Side-chain swaps in a nanobody against HigB

The target was the mRNA interferase HigB: MRVISKKALLDFIKRHPGARSALLTWYSLAQACLAYGYNDLKQTFAGVDYVPPQYTVFDVGGNRFRIVAAIHYNRQSIFVRHVMTHAEYDLWTRKNLNS

The starting nanobody, numbered sequentially along its chain, was: QVQLVESGGGLVQAGGSLRLSCAASGFTLSSSYTYWYRQAPGKEREWVAAIRGRGGETRYADSVKGRFTISRDNAKNTVYLQMNSLKPEDTAVYYCNVETFDRDYYSRIYWGQGTQVTVSA

Folding the sequences together gives this model.
């Protein structure tokens, strides 16, 4: 699938250099993935959650990082909305999903 | 409102057969992706079979290939799982899962309540 954009990952890696290997591995897997729905993603990514109405959330680097994405399966495109540490994601969910 | 109602579970002896049903209301299964999952006690939920899209493409987990058949009756808006040559290892709660897509093509996921299948030796 197309990942839009690699820049979001690279910007996070500048702030968190230890994330480089995990995020670039995720990027390669996401580019090679042919998924036509959330259930297809679960066959490729062990750490993926369905977060309705619009989010798919990837657990990356052994639970250290989260990628919050919006996925348009008809366009085969993954839009990266946020790249976060585990702690940032927990805070984000309290502000955005519980209110 | 979307609802999924599973039925057809029960107790059966090894080598026997059961047919599970997943009846949908509030949307059309013929344009959706329908999956059967199962969860045995103390284990993670695992994928079993899928029937997807208008063409009704089917796929199966290796553990059930040749024994289980997924099918769809569009007139009844119902998906079936025919389970033959049942083994004690098939004992689990079986869940219907439907993936449909909204106007923006985001996934919408619905789960049934589950139906128990118990296969005795």
């Amino acid at each position: 699938m197309r990942v839009i954009s690699k820049k979001a990952l690279l910007d996070f890696i500048k702030r968190h250099p230890g994330a480089r290997s995990a995020l670039l591995t995720w990027y390669s897997l996401a580019q090679a993935c042919l998924a036509y729905g959330y259930n297809d993603l679960k066959q490729t990514f062990a750490g993926v959650d369905y977060v309705p109405p619009q989010y798919t959330v990837f657990d990356v680097g052994g639970n250290r990082f989260r990628i919050v994405a919006a996925i348009h399966y008809n366009r085969q495109s993954i839009f990266v909305r946020h790249v976060m540490t585990h702690a940032e994601y927990d805070l984000w969910t309290r502000k955005n999903l519980n209110s | 409102q979307v609802q999924l109602v599973e039925s057809g579970g029960g107790l059966v002896q090894a080598g026997g057969s059961l047919r599970l049903s997943c009846a949908a209301s509030g949307f059309t299964l013929s344009s959706s992706y329908t999956y059967w999952y199962r969860q045995a006690p103390g284990k993670e939920r695992e994928w079993v079979a899928a029937i997807r899209g208008r063409g009704g493409e089917t796929r199966y987990a290796d553990s059930v290939k040749g024994r289980f058949t997924i099918s769809r009756d569009n007139a009844k808006n119902t998906v079936y799982l025919q389970m033959n040559s049942l083994k004690p290892e098939d004992t689990a709660v079986y869940y219907c899962n439907v993936e449909t897509f909204d106007r923006d093509y985001y996934s919408r996921i619905y789960w049934g309540q589950g139906t128990q299948v118990t296969v005795s030796a």

Every structure and binding effect described here was inferred by computation, and none was measured.

The first design combined Tyr106Asn and Ser107Tyr in the nanobody's CDR3. The starting design had no reliable placement on HigB, so the old contacts were unknown. The pair was expected to hurt. The placement remained uncertain, and neither swap could be blamed alone.

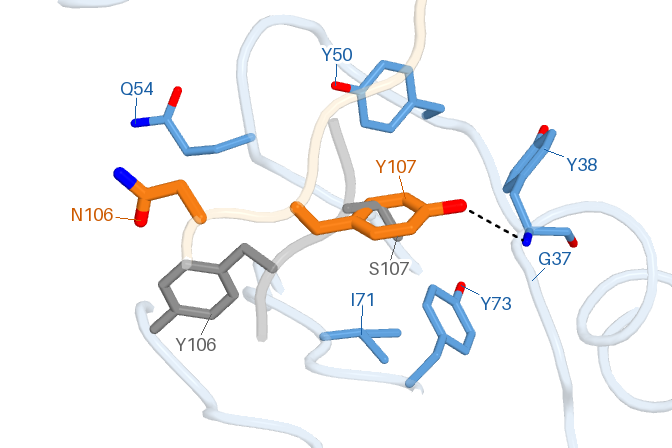
Tyr106Asn and Ser107Tyr near HigB's Tyr38, Tyr50 and Gln54, with the old binder overlaid on the new pose, old side chains gray, new ones orange and target residues blue. Only one of the repeated predictions is pictured each time, with dashes for its possible hydrogen bonds; the discussion ignores those that don't recur across predictions.

The next design, also built on the start, paired Tyr106Asn with Tyr33Ile in CDR1. It was a poorer predicted binder. Both aromatic rings were gone, but without a dependable pose there was no telling which mattered.

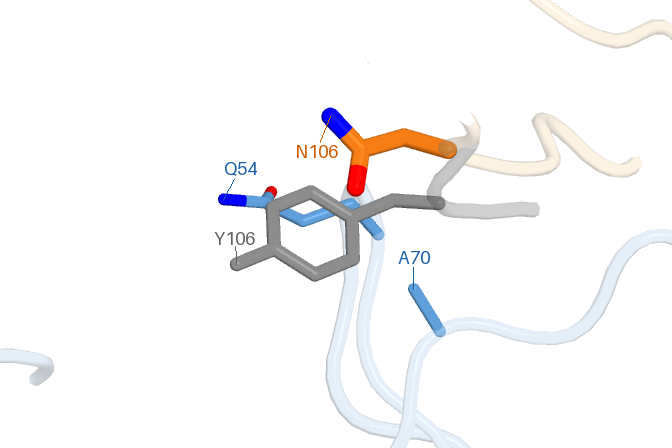
Tyr106Asn near HigB's Gln54 and Ala70, with the old binder overlaid on the new pose.

Phe101Leu replaced a CDR3 ring whose partners were unknown. This swap was expected to hurt. No trustworthy contacts emerged, though the position perhaps preferred a broad, flat side chain to a branched one.

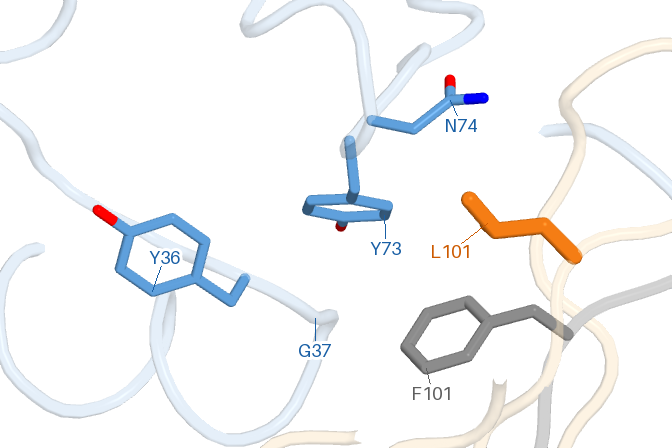
Phe101Leu beside HigB's Tyr36, Gly37 and Tyr73.

Tyr35Phe removed just a hydroxyl from CDR1 of the unplaced starting design. The result was a poorer predicted binder. Its pose was also unresolved, so a role for a polar group on this ring was only a guess.

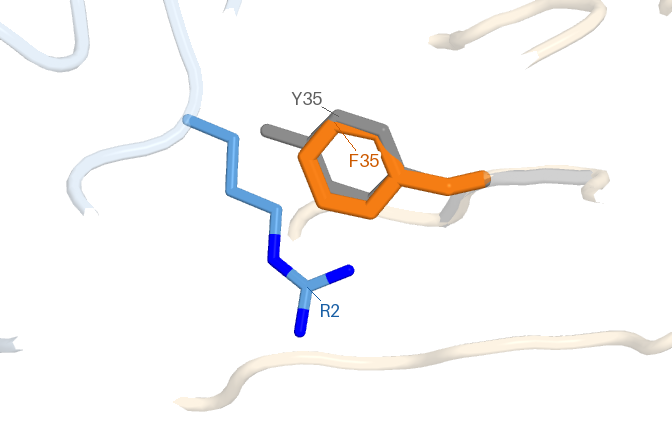
Tyr35Phe near HigB's Arg2, with the old binder overlaid on the new pose.

Ser107Thr added a methyl group to a CDR3 serine with no established contacts. The change was expected to hurt, and the start remained the running best. The model was too uncertain to explain why.

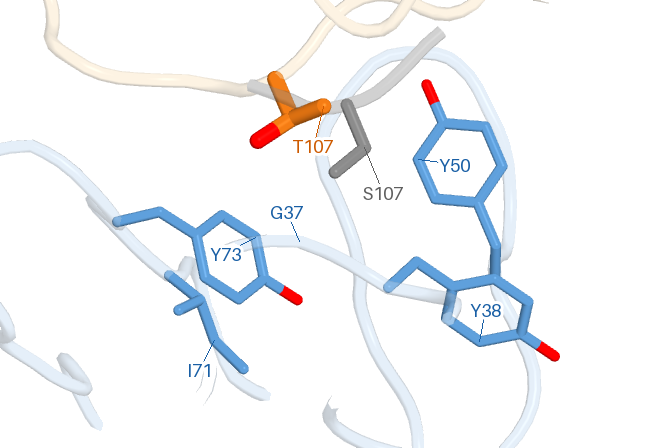
Ser107Thr among HigB's Tyr38, Tyr50 and Tyr73.

Tyr106Phe took the hydroxyl off a CDR3 tyrosine, again with unknown partners. Predicted binding was about the same, and the swap was not kept. This design did settle into a credible pose, with Phe106 against HigB's Gln54, Ala70 and His72. The hydroxyl appeared dispensable.

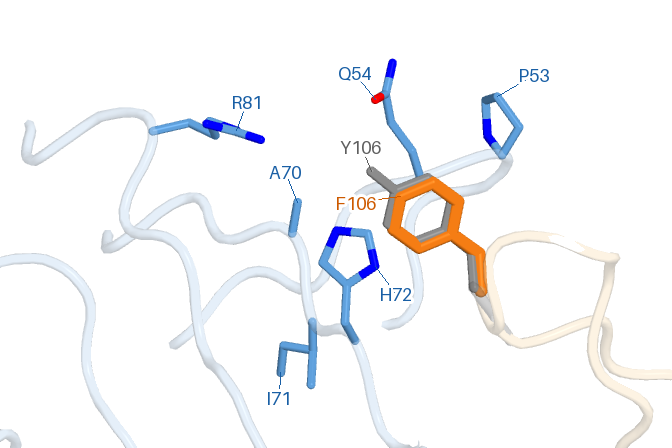
Tyr106Phe beside HigB's Gln54, Ala70 and His72.

Tyr105Gly removed the entire side chain of the neighbouring tyrosine, whose contacts were likewise undefined. This gave a better predicted binder, which became the running best. Gly105 formed a backbone-to-backbone hydrogen bond with HigB's Tyr73. Glycine's small size and flexibility probably let the main chains approach closely.

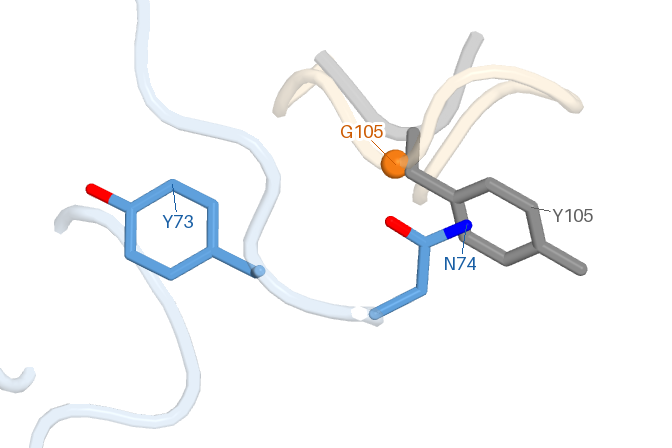
Tyr105Gly beside HigB's Tyr73 and Asn74.

With Gly105 carried forward, Phe101Val shrank a CDR3 residue that rested on HigB's Tyr36, Gly37 and Tyr73. The design was a far poorer predicted binder and could no longer be placed reliably. Valine, like leucine before it, presumably could not replace a ring lying over a glycine and between tyrosines.

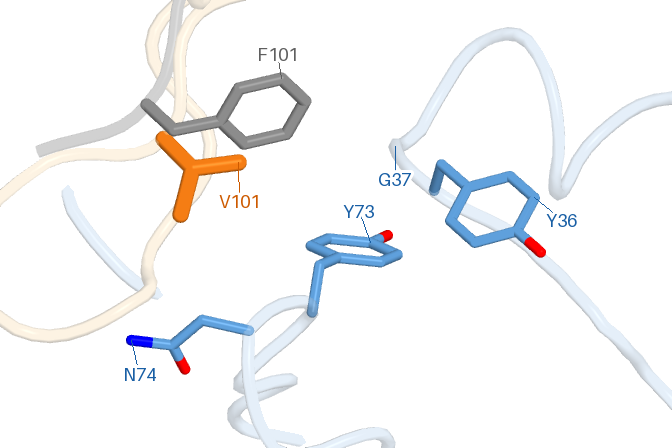
Phe101Val beside HigB's Tyr36, Gly37 and Tyr73.

In CDR2, Arg52Asn replaced an arginine that formed a salt bridge with HigB's Asp40. The swap was expected to hurt badly. The pose became uncertain, plausibly because asparagine offered neither the reach nor the positive charge of arginine.

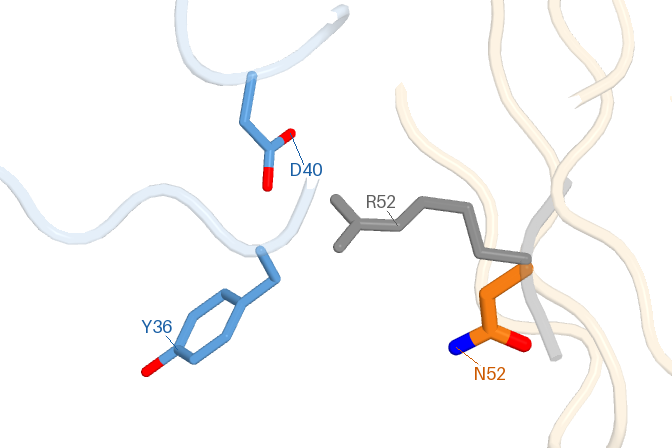
Arg52Asn near HigB's Tyr36 and Asp40, with the variant overlaid on the earlier pose.

Tyr35Val changed the CDR1 ring that lay against HigB's Asn39. It made a poorer predicted binder. Valine still touched Asn39, the nanobody's Tyr33 gained packing and a hydrogen bond with HigB's Asp40, and its Tyr37 gained a hydrogen bond to HigB's Lys42. Those gains did not explain the decline. Taken with Tyr35Phe, the result suggested a preference for a large ring bearing a polar group.

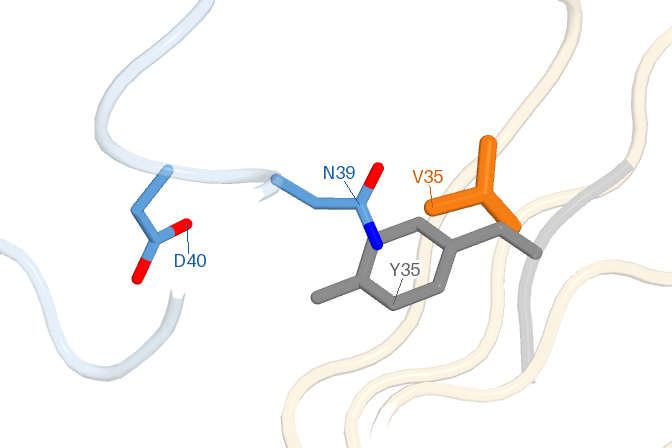
Tyr35Val beside HigB's Asn39 and Asp40.

Arg108Leu altered a CDR3 arginine that leaned on HigB's Pro53 and hydrogen-bonded to its backbone. Predicted binding was essentially unchanged, so the running best stood. Leucine gave up those contacts and only grazed HigB's Tyr50, implying that the arginine had contributed little.

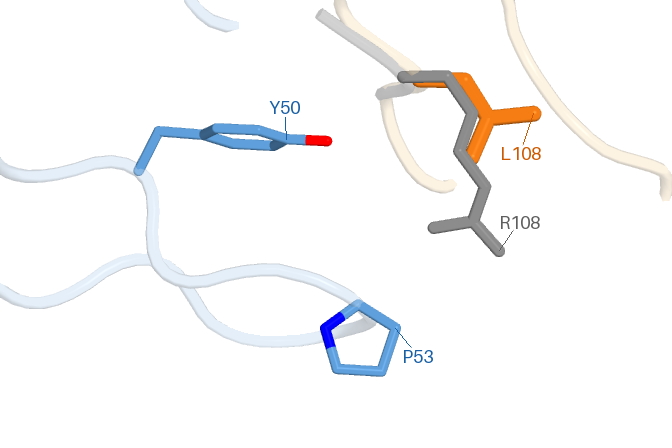
Arg108Leu near HigB's Tyr50 and Pro53.

Asp104Leu replaced a charged CDR3 residue whose backbone hydrogen-bonded to HigB's His72. The swap was predicted to be roughly neutral and was left behind. Leucine made the same bond, so the main chain probably mattered more here than the side chain.

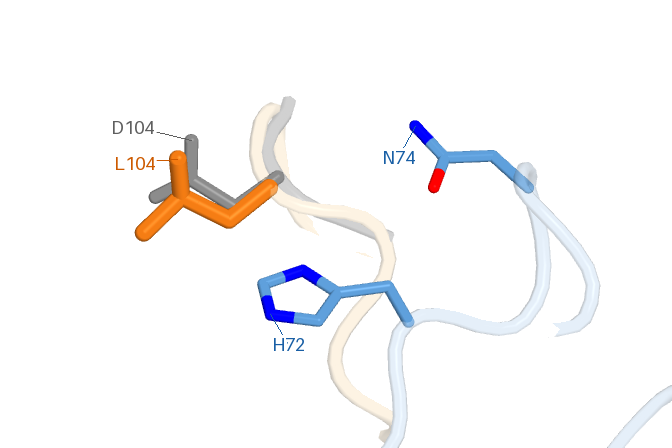
Asp104Leu beside HigB's His72 and Asn74.

Tyr106Pro exchanged a ring that, in the running best, covered HigB's Gln54, Ala70, Ile71 and His72. This was a much poorer predicted binder, with no dependable pose. Proline restricts the backbone and lacks an amide hydrogen, and it may have distorted the loop just where Gly105 met the target.

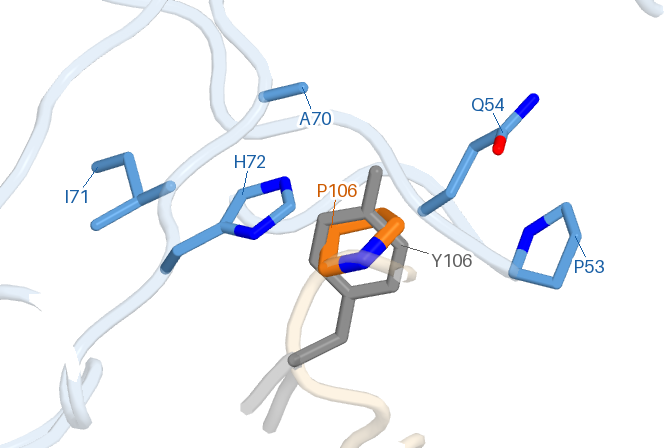
Tyr106Pro beside HigB's Gln54, Ala70, Ile71 and His72.

Another design combined Tyr35Trp with Ser107Val. Tyr35 had touched HigB's Asn39, while Ser107 had hydrogen-bonded to the backbone of HigB's Tyr38 and, through its own backbone, to HigB's Tyr50. Together the swaps were expected to help greatly, and both joined Gly105 in the running best.

Trp35 stayed against Asn39. Val107 lost the bond to Tyr38 but kept the one to Tyr50, and nestled against the target's Tyr50 and Tyr73. Elsewhere, the nanobody's Tyr33 gained packing and a hydrogen bond with HigB's Asp40, and its Glu99 gained packing with Asn39. The nanobody also gave up Arg52's salt bridge to Asp40, Tyr106's contact with Ile71 and Arg108's hydrogen bond to Pro53. Wholly nonpolar valine may have suited the tyrosine rings better than serine or threonine, and tryptophan offered a large ring with a polar NH. Neither swap was tried alone, so the credit belonged to the pair.

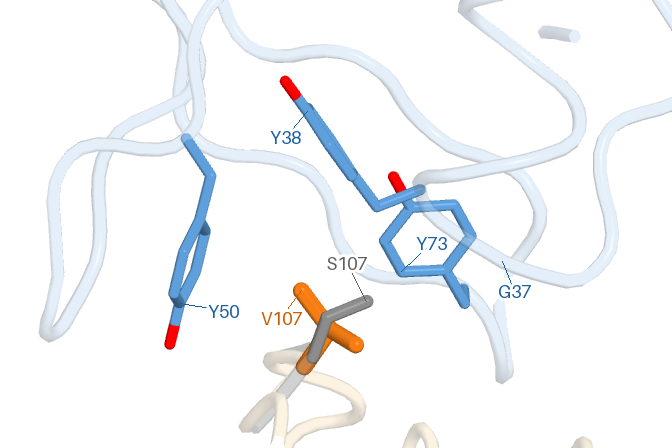
Ser107Val among HigB's Tyr38, Tyr50 and Tyr73.

On that background, Tyr106Leu replaced the ring lying on HigB's Gln54, Ala70 and His72. The design was a better predicted binder and became the running best. Leucine touched only His72, so the contacts did not account for the gain. A compact hydrophobic side chain may have fitted more easily, without proline's backbone constraint.

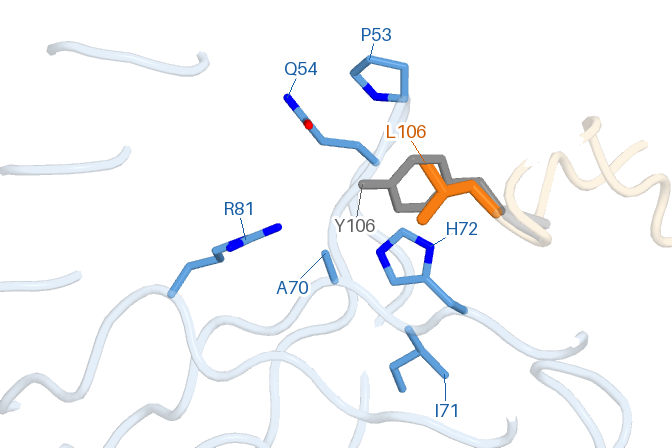
Tyr106Leu beside HigB's Gln54, Ala70 and His72.

Gly105Leu put a side chain on the residue whose backbone paired with that of HigB's Tyr73. It was expected to hurt severely. Leucine touched the target's His72, Asn74 and Arg75, but the backbone pairing disappeared. The nanobody's Phe101 also lost contact with HigB's Gly37, and its Arg103 lost a backbone hydrogen bond to Asn74. Bulk here, whether leucine or tyrosine, probably pushed the loop out of position.

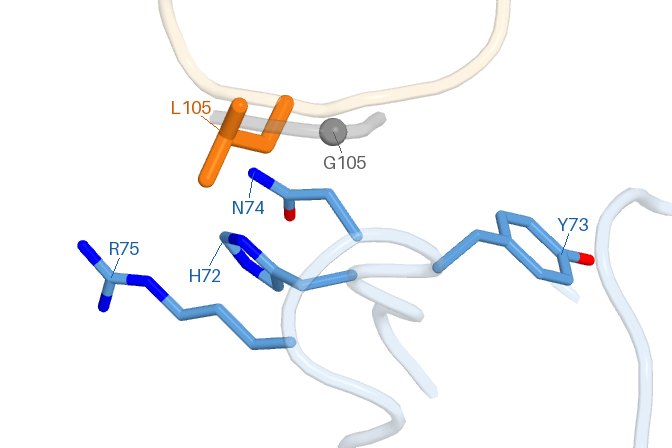
Gly105Leu beside HigB's His72, Tyr73, Asn74 and Arg75.

Glu99Asn changed a CDR3 glutamate that sat against HigB's Gly37 and Tyr38 and hydrogen-bonded to the backbone of Tyr38 and Asn39, as well as to Asn39's side chain. The outcome was a far poorer predicted binder, with no reliable placement. Shorter, neutral asparagine likely could not reproduce the network made by the carboxylate.

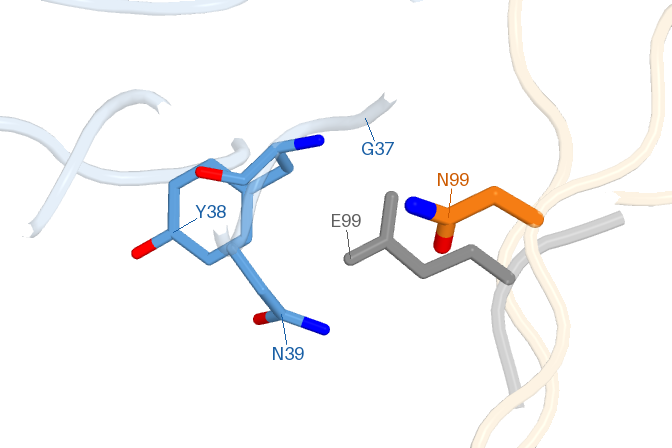
Glu99Asn beside HigB's Gly37, Tyr38 and Asn39.

The best design overall carried Tyr35Trp, Tyr105Gly, Tyr106Leu and Ser107Val. It was a far better predicted binder than the start, with a confidently modelled interface.

Its sequence was: QVQLVESGGGLVQAGGSLRLSCAASGFTLSSSYTWWYRQAPGKEREWVAAIRGRGGETRYADSVKGRFTISRDNAKNTVYLQMNSLKPEDTAVYYCNVETFDRDGLVRIYWGQGTQVTVSA

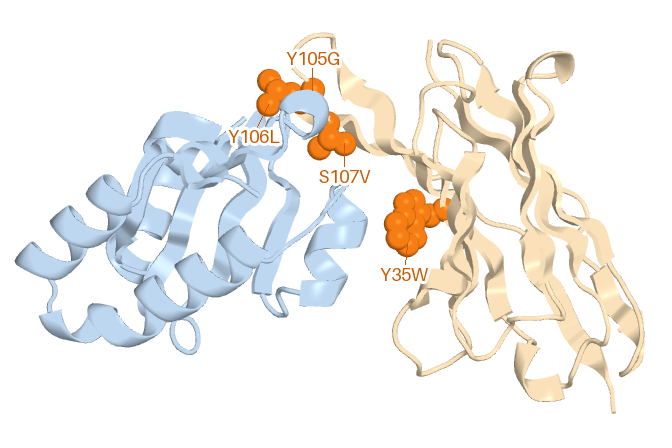
The whole final complex, with HigB pale blue, the nanobody pale orange and the side chains that differ from the start as orange spheres.

The predictions favored a binder that surrounded HigB's stretch from Tyr36 to Asp40. On the nanobody, that meant glutamate at 99 to reach the target's backbone, Tyr37 and Asn97 to hydrogen-bond with Asn39, and a large ring with a polar group at 35. Phenylalanine at 101 covered HigB's Gly37 and Tyr73. The target's Asp40 took a hydrogen bond from the nanobody's Tyr33 and a salt bridge from its Arg59. Arginine was favored over asparagine at 52, although it ended up against HigB's Tyr36, so its earlier salt bridge seemed replaceable.

Further along CDR3, the predictions favored backbone hydrogen bonds from positions 103 to 105 to HigB's His72, Tyr73 and Asn74, with glycine at 105 and leucine at 106. Valine at 107, introduced together with Trp35, lay with Ile109 against the patch formed by the target's Tyr38, Tyr50 and Tyr73. Positions 104 and 108 tolerated leucine without benefit. The swaps to avoid were those that added bulk at 105, put proline at 106, removed the ring at 101, or trimmed the side chains at 35, 52 and 99. Extra contacts alone did not make a better predicted binder, and a close backbone fit appeared to matter more.